# Replacements in a nanobody modelled against KhpA

Target, the bacterial RNA-binding protein KhpA: MNNTESLLNFLTESLIDNKSKYRVNRLESDNNILYSIQVSKDDLGRVIGKGGKTANAIRSFIYACNRNGKKINIKFEEL

Starting nanobody (VHH), numbered sequentially along the chain: EVQLVESGGGLVQPGGSLRLSCAASGGTFSSRFMGWFRQAPGKEREFVAAINVRSGSMAYADSVKGRFTISADNSKNTAYLQMNSLKPEDTAVYYCAKLSRSGGIDWGQGTLVTVSS

Backbone model:
């Protein structure tokens, strides 16, 4: 697991209550990495936050440490 | 408005130790996440360590695991980075960060750490 994925897991797992309904899917192409973060319905609101503020903060932390030049996209969705 | 002020940087020989502090002022230490990042000359800023200040859970970059320890003291609105077994490649400006109320990151101004014989 790379440092970016470790940080993303840390930030997301720290916010959710139902860890049995938590999945991270990683899809990588030549220029892009997509992280699909699937959580329970009840946890989705906590991860996104009011006005999307929490999700944006998570994205900001991940973008701050992205060193490999690929565009990272993070999608939060219900499992 | 919360301001972050780093301190504790300096010149140290390889194998040495430093303890960085990040004090928050102008608001409550209400963010769940605090982190340390660093930027060496000519390089992009990279993740070093993060802590969930409510749960105490921590994460570290692979390059610092076993050598650096992040902690927080909520009563003092302060986060710390204990850096042991320092190497020349740890030379960088170290920034603390917290989640802002607007959904971005509040950054400190940085403290320089130089590891050189």
């Amino acid at each position: 697991m790379n440092n970016t994925e470790s940080l993303l897991n840390f930030l997301t797992e720290s916010l959710i209550d139902n860890k049995s309904k938590y999945r991270v899917n990683r899809l990588e192409s030549d220029n892009n990495i997509l992280y699909s973060i699937q959580v329970s319905k009840d946890d989705l609101g906590r991860v996104i936050g009011k006005g999307g503020k929490t999700a944006n903060a998570i994205r900001s932390f991940i973008y701050a440490c992205n060193r490999n030049g690929k565009k990272i996209n993070i999608k939060f969705e219900e499992l | 408005e919360v301001q972050l002020v780093e301190s504790g940087g300096g010149l140290v020989q390889p194998g040495g130790s430093l303890r960085l502090s990040c004090a928050a002022s102008g608001g409550t230490f209400s963010s769940r996440f605090m982190g340390w990042f660093r930027q060496a000359p000519g390089k992009e800023r990279e993740f070093v360590a993060a802590i969930n200040v409510r749960s105490g859970s921590m994460a570290y970059a692979d390059s610092v695991k076993g050598r650096f320890t992040i902690s927080a003291d909520n009563s003092k609105n302060t986060a710390y980075l204990q850096m042991n077994s320092l190497k020349p490649e740890d030379t960088a400006v170290y920034y603390c960060a917290k989640l802002s109320r607007s959904g971005g990151i509040d950054w400190g101004q940085g403290t320089l750490v130089t590891v050189s014989s």

All structures and binding outcomes described here were computed, and none was measured experimentally.

## Round 1

Once M34A/M58T/R101S was made, the predicted interaction with the target was preserved, and the starting design remained the parent sequence. Position 34 (CDR1) had no stable target contact before or after. Position 58 (CDR2) only grazed target F10, and position 101 (CDR3) only grazed target K53. These long side chains apparently contributed little to the interface.

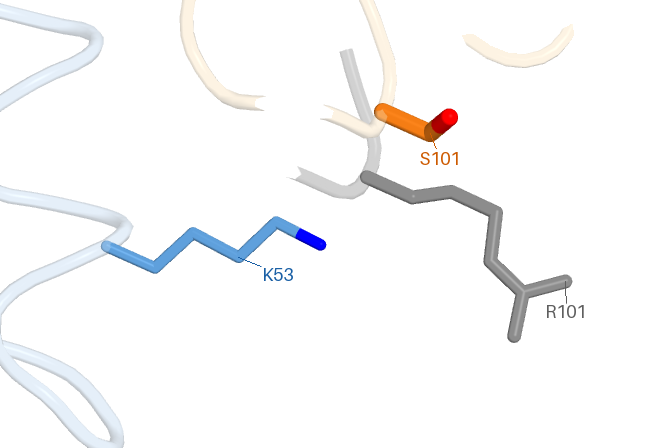
R101S beside target K53, with the old side chain in gray, the new one in orange and the target in blue. Only one of the repeated predictions is pictured each time, with dashes for its possible hydrogen bonds; the text counts only contacts that most of the models share.

## Round 2

The R32L/M58T/R101S variant was scored against the parent sequence, and its predicted binding was judged better. In CDR1, R32 had only skimmed target S14 and L15, whereas leucine packed against L15, a natural hydrophobic partner. The other two positions stayed peripheral and had shown no benefit in round 1, so R32L was the likeliest source of the gain. All three were carried forward.

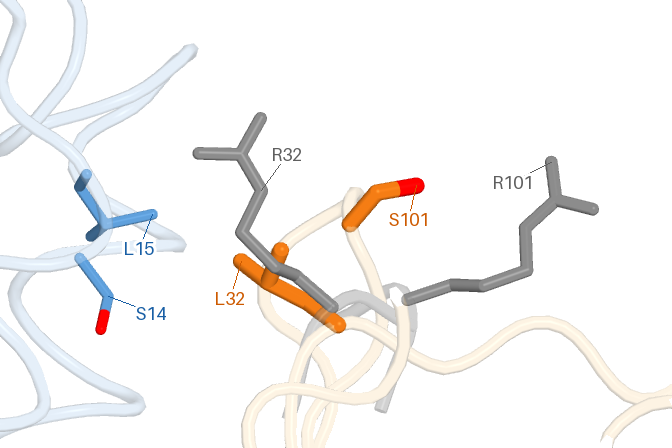
R32L and R101S, shown with target S14 and L15.

## Round 3

The predicted effect of M34A/L99T was stronger binding, and both replacements were kept. In CDR3, the smaller threonine retained leucine's contacts with target A57 and F61, while A34 came marginally into contact with F61. Binder F33 exchanged target S14 for F61, and binder N52 took up S14. Binder R45 gained a hydrogen bond to the target A64 backbone, although binder F37 lost target L7. The smaller side chains may have let the surfaces settle differently.

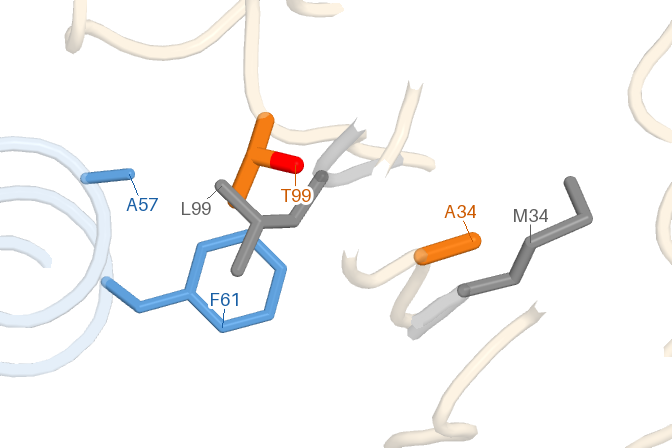
L99T and M34A, shown with target A57 and F61.

## Round 4

The binder was changed by F33Y/G35L/T99V. The predicted outcome was a large decline, and the parent sequence was retained. In CDR1, Y33 formed hydrogen bonds to target S14 and the L11 backbone but lost L15, and L35 reached target L7 and F61. V99 kept threonine's partners. However, binder R45 and G103 lost their hydrogen bonds to the target backbone. Added bulk or a hydroxyl in this hydrophobic region may have displaced the binder.

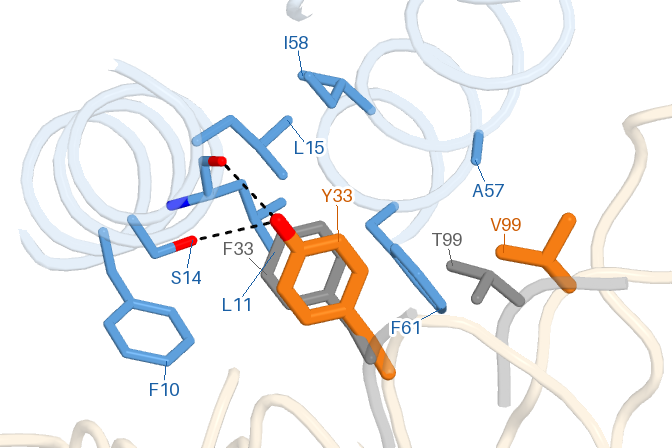
F33Y and T99V, shown with target F10, L11, S14, L15, A57, I58 and F61.

## Round 5

With F29I/S55N/I105A, the binder was expected to grip the target more tightly, and this variant became the parent sequence. Position 29 (CDR1) stayed off the interface, while N55 (CDR2) came just within reach of target S14. In CDR3, A105 kept isoleucine's contact with target F61 but not with S60. Binder F37 regained target L7, while the R45 hydrogen bond to target A64 and binder S57's packing against target F10 disappeared. These mixed changes did not clearly explain the gain.

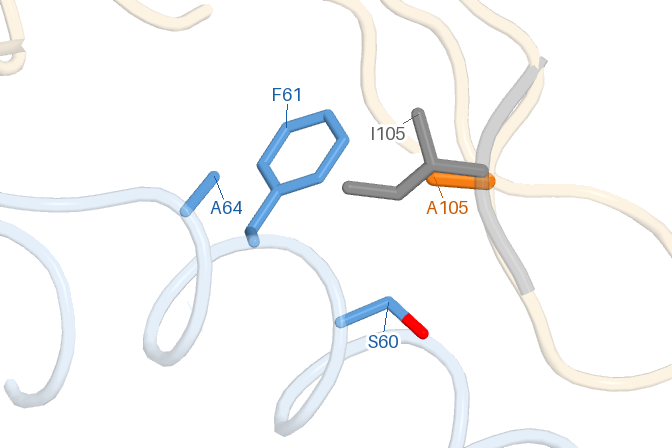
I105A, shown with target S60, F61 and A64.

## Round 6

Once F33L/G104Y was made, the modelled interaction was severely undermined, and neither replacement was kept. Binder F33 had lain against target F10, L11, L15 and F61, bridging two helices, whereas leucine reached only L11. Y104 (CDR3) made only a glancing contact with target A57. The loss of the broad aromatic ring was the more plausible cause, although it was not tested alone.

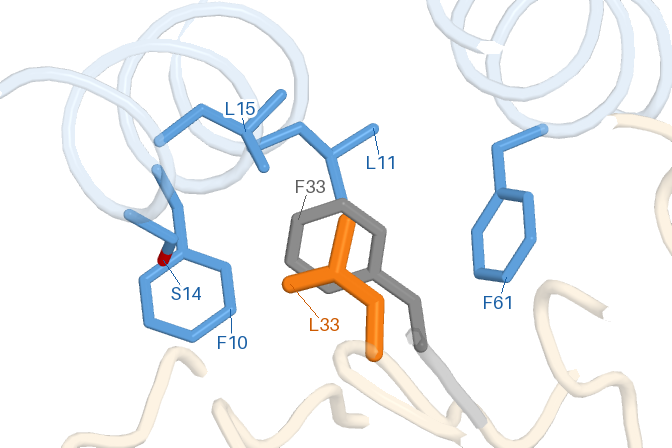
F33L, shown with target F10, L11, S14, L15 and F61.

## Round 7

The A34V/A97M/K98M variant was judged worse than the parent sequence in predicted binding and was set aside. V34 stayed marginal, M97 (CDR3) met target F61 as alanine had, and M98 lost lysine's faint contact with it. Binder A50 and S57 gained contacts, but F33 lost target F10, F37 lost target L7, and D62 lost its hydrogen bond to target N3. A longer side chain against F61 may have shifted the whole binding face.

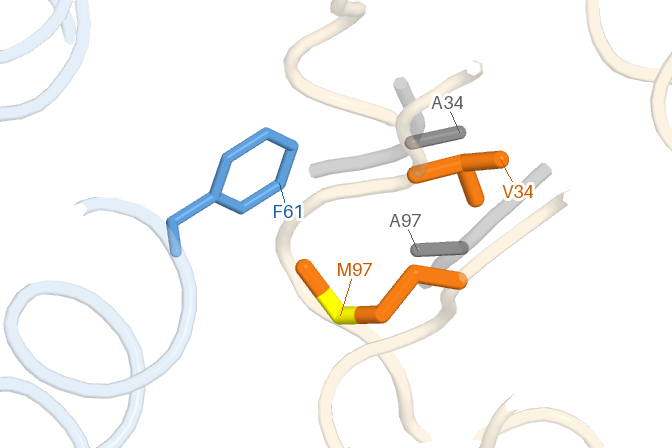
A97M and A34V, shown with target F61.

## Round 8

The computed effect of A50Y/T58M/T99L was much weaker binding, so the parent sequence stood. Y50 (CDR2) added target L7 to alanine's contact with F10, M58 stayed peripheral, and L99 touched target F61 but no longer A57. Binder W107 gained F61, while N52 lost target S14 and D62 lost target N3. Tyrosine may have been too large for the space beside F10, though restoring leucine at 99 may also have undone part of the round 3 gain.

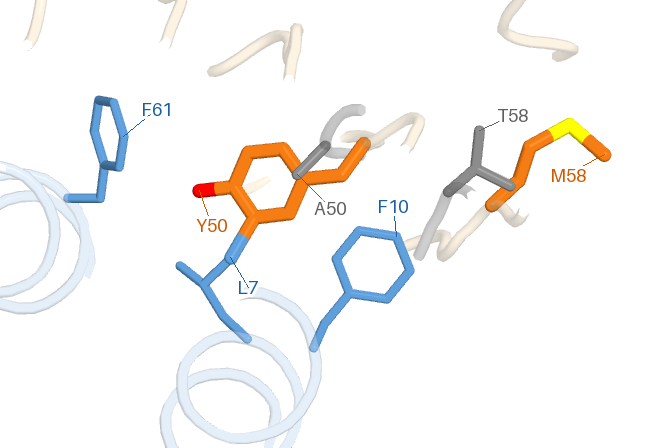
A50Y and T58M, shown with target L7, F10 and F61.

## Round 9

The replacements A34L/S57L/S100T gave a predicted improvement and were all carried forward. In CDR2, S57 had only brushed target F10 and S14, whereas leucine rested against both, plausibly covering more of the aromatic ring. L34 and T100 (CDR3) remained at the fringe of target F61 and A57, respectively. The hydrogen bond to target N3 passed from the backbone of binder D62 to that of F47. S57L offered the clearest structural explanation but was not isolated.

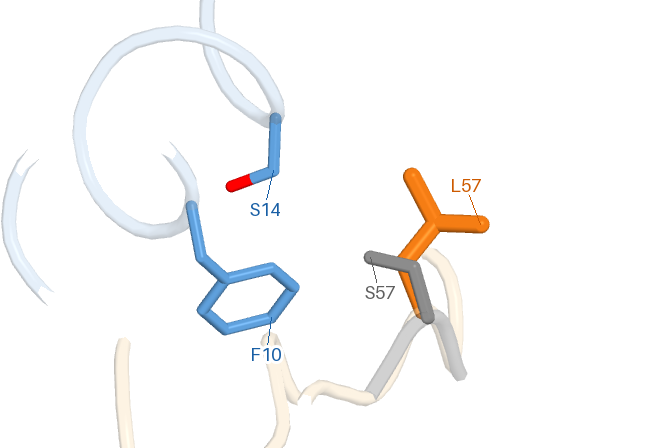
S57L, shown with target F10 and S14.

## Round 10

With F33T/N52L/S102E, the binder was expected to hold the target far more loosely, and the variant was dropped. No reliable binding geometry emerged, so new contacts could not be assigned. The changes removed the central F33 ring and the N52 amide (CDR2), which had hydrogen-bonded to target S14. Either loss could have mattered, whereas S102 (CDR3) had only grazed target K53.

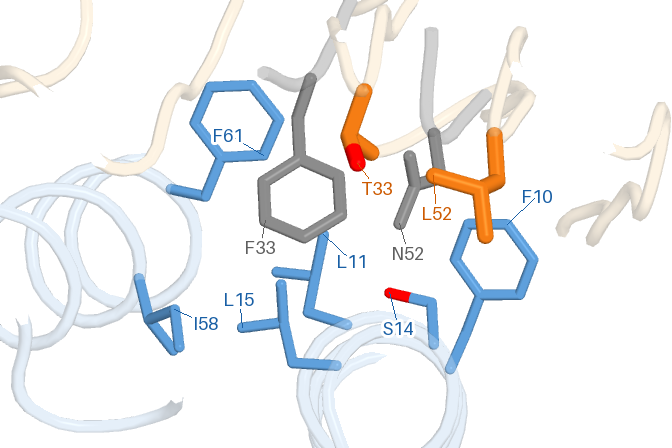
F33T and N52L, shown with target F10, L11, S14, L15, I58 and F61.

## Round 11

Once S101T/G103L was made, the predicted interaction was weakened, and the parent sequence was retained. T101 made firmer contact with target K53, and L103 leaned on target N56 and R59. Binder G103 had lain lightly along target K53, N56, A57 and S60. Glycine may have allowed CDR3 a close approach to this helix that the added side-chain contacts could not replace.

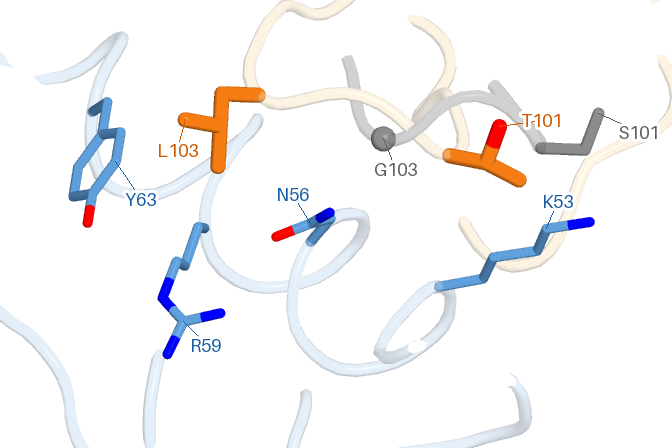
G103L and S101T, shown with target K53, N56, R59 and Y63 and with the old binder superposed on the new pose.

## Round 12

The N52D/G104L/A105V variant was judged far worse in predicted binding and was not adopted. D52 still touched target S14 but no longer hydrogen-bonded to it. Nearby, binder N55 lost its hydrogen bond to the S14 backbone, and L57 lost target F10. L104 had no stable contact, while V105 added target S60. Aspartate carries a charge and lacks asparagine's donor group, which may have unsettled CDR2.

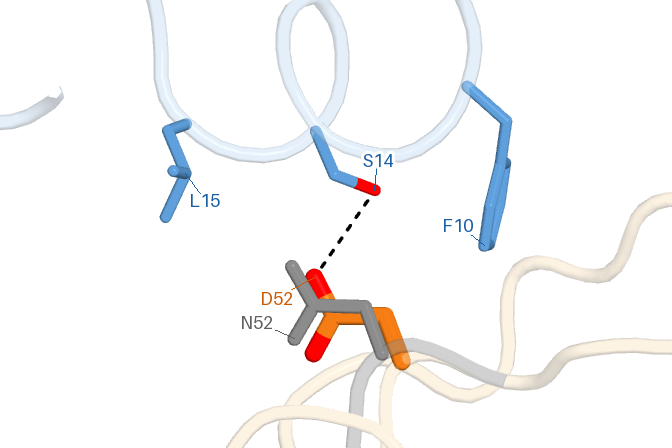
N52D, shown with target F10, S14 and L15.

## Round 13

The predicted effect of I51W/G104R was neither stronger nor weaker binding, so the parent sequence was unchanged. W51 (CDR2) merely skirted target F10, as isoleucine had, and R104 only brushed target S60. The backbone of binder G103 gained hydrogen bonds to target A57 and S60 without a net benefit. Position 104 could evidently accept a large residue, which made bulk there a less likely explanation for rounds 6 and 12.

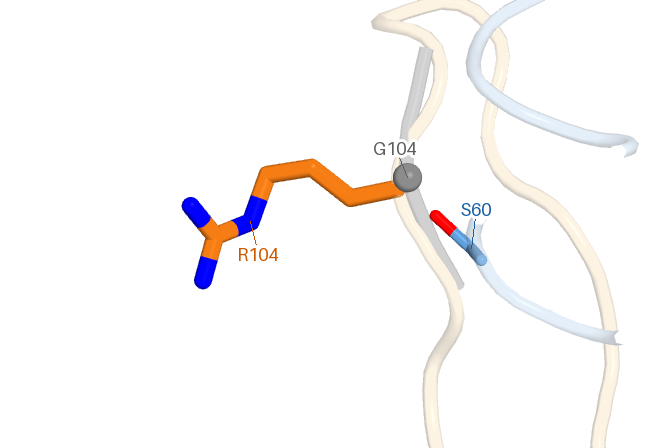
G104R, shown with target S60.

## Round 14

The binder was changed by L32R/T58K/A59F. The predicted outcome was a steep decline, and the variant was discarded. R32 gave up leucine's close contact with target L15, and K58 stayed peripheral. F59 (CDR2) spread from target F10 onto S6 and L7, but framework residues F37 and F47 lost target L7 and N3, respectively. The new ring may have pushed the framework off this helix, compounding the reversal at position 32.

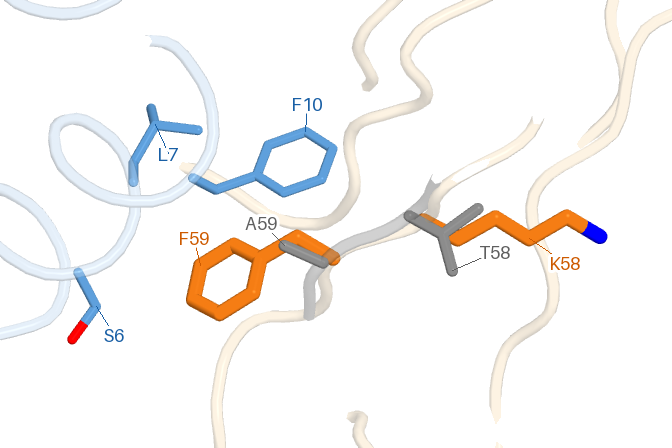
A59F and T58K, shown with target S6, L7 and F10.

## Round 15

With N52D/T58R/A97V, the binder was expected to grip much more loosely than the parent sequence, which was kept. D52 again failed to hydrogen-bond to target S14. R58 stayed marginal, and V97 retained target F61. Binder F33 and F37 each gained a contact, but L32 lost target L15 and F47 lost target N3. A second large decline with N52D strengthened the case against aspartate here without proving it.

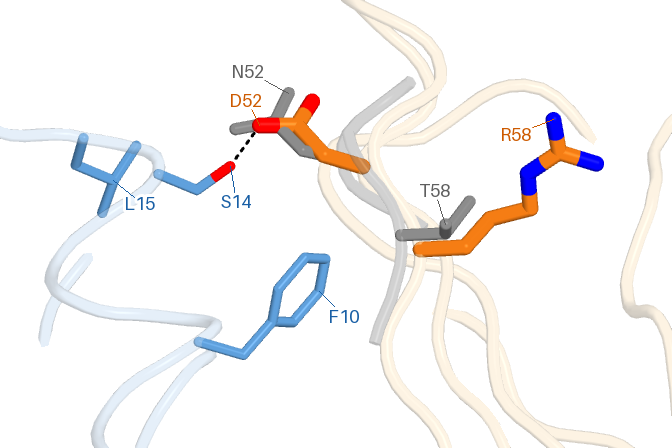
N52D and T58R, shown with target F10, S14 and L15.

## Round 16

Once L32F/L57R/S102K was made, the modelled interaction was undermined, and the replacements were not kept. F32 lost target L15 and only skimmed T54. R57 traded leucine's packing for weak contacts with target F10, E13 and S14, forming no salt bridge with E13. K102 remained at the edge of target K53. Binder N52 also lost S14, suggesting that leucine at 57 had helped to seat CDR2.

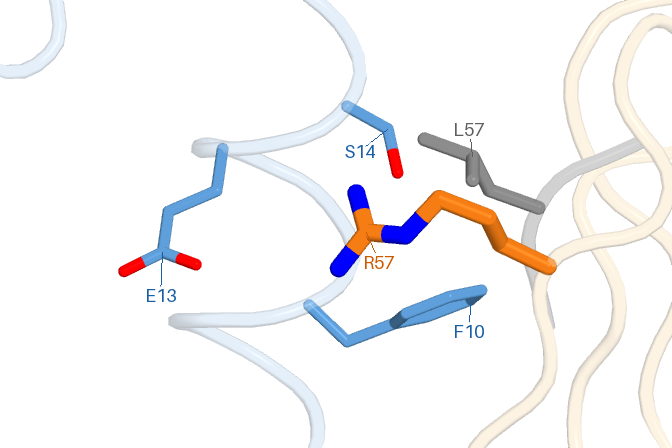
L57R, shown with target F10, E13 and S14.

## Round 17

The G35V/N52Y variant was judged worse in predicted binding, and the parent sequence stood. V35 reached target L7 and F61, and Y52 covered target S14 and L15 without asparagine's hydrogen bond. Meanwhile, binder L32 lost L15, F33 lost F61, and N55 lost its bond to the S14 backbone. Both larger residues seemed to take over their neighbours' partners instead of extending the interface.

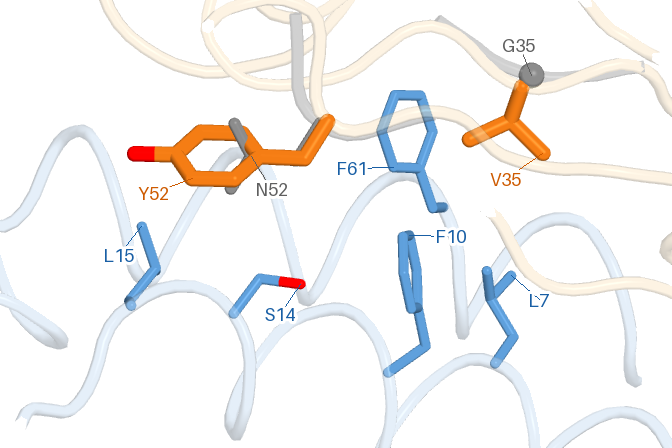
N52Y and G35V, shown with target L7, F10, S14, L15 and F61.

## Round 18

The modelled effect of L32I/A50S/N55K was essentially unchanged binding, and the parent sequence was retained. S50 was still small and still met target F10, while K55 preserved the hydrogen bond to the target S14 backbone. I32 touched target L15 and T54 only lightly, so close packing at this position appeared to be dispensable in this combination.

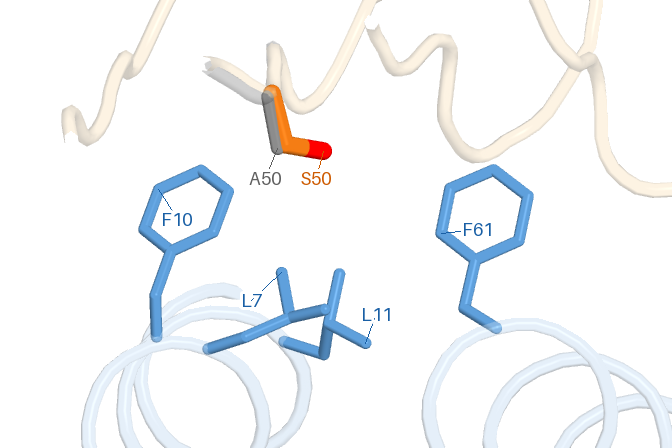
A50S, shown with target L7, F10, L11 and F61.

## Final design and requirements of the target

The best design was the round 9 variant, which differed from the start by F29I/R32L/M34L/S55N/S57L/M58T/L99T/S100T/R101S/I105A. Its predicted binding was far better, and its interface was modelled with confidence.

Final sequence: EVQLVESGGGLVQPGGSLRLSCAASGGTISSLFLGWFRQAPGKEREFVAAINVRNGLTAYADSVKGRFTISADNSKNTAYLQMNSLKPEDTAVYYCAKTTSSGGADWGQGTLVTVSS

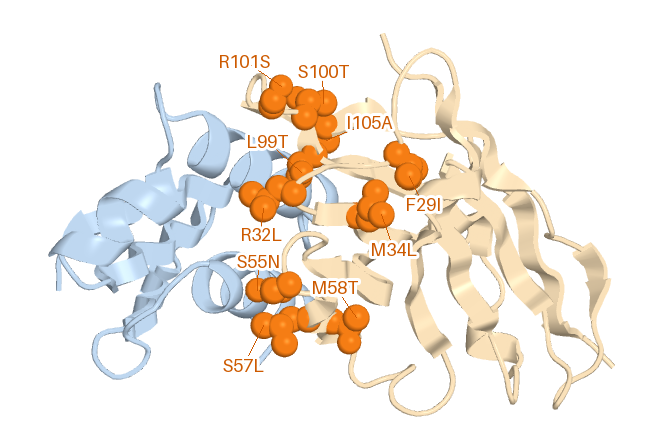
The final complex, with the target in pale blue, the binder in pale orange and side chains that differ from the start as orange spheres.

The predictions favored close coverage of a hydrophobic surface formed by target L7, F10, L11 and L15 on one helix and A57, F61 and A64 on another. Binder F33 bridged the two, and every variant that replaced it fared much worse. Framework F37, F47 and W107 extended the hydrophobic cover, while E44 met the target loop at N66 and R67.

At the rim, the predictions favored an aliphatic residue at binder position 32, near target L15, and leucine at 57, over target F10. Around target S14 they favored hydrogen bonding, from asparagine at binder position 52 and from asparagine or lysine at 55. Close to target F10 and F61, they favored small binder residues: G35, A50 or S50, A59, A97, T99 and A105. Glycine was also preferred at 103.

Changes to avoid, according to the models, were added bulk at these close positions, aspartate at 52, and arginine at 32 or 57. Larger side chains often gained contacts of their own while their neighbours lost others. Because the replacements were made in groups, these preferences remain inferences from combinations.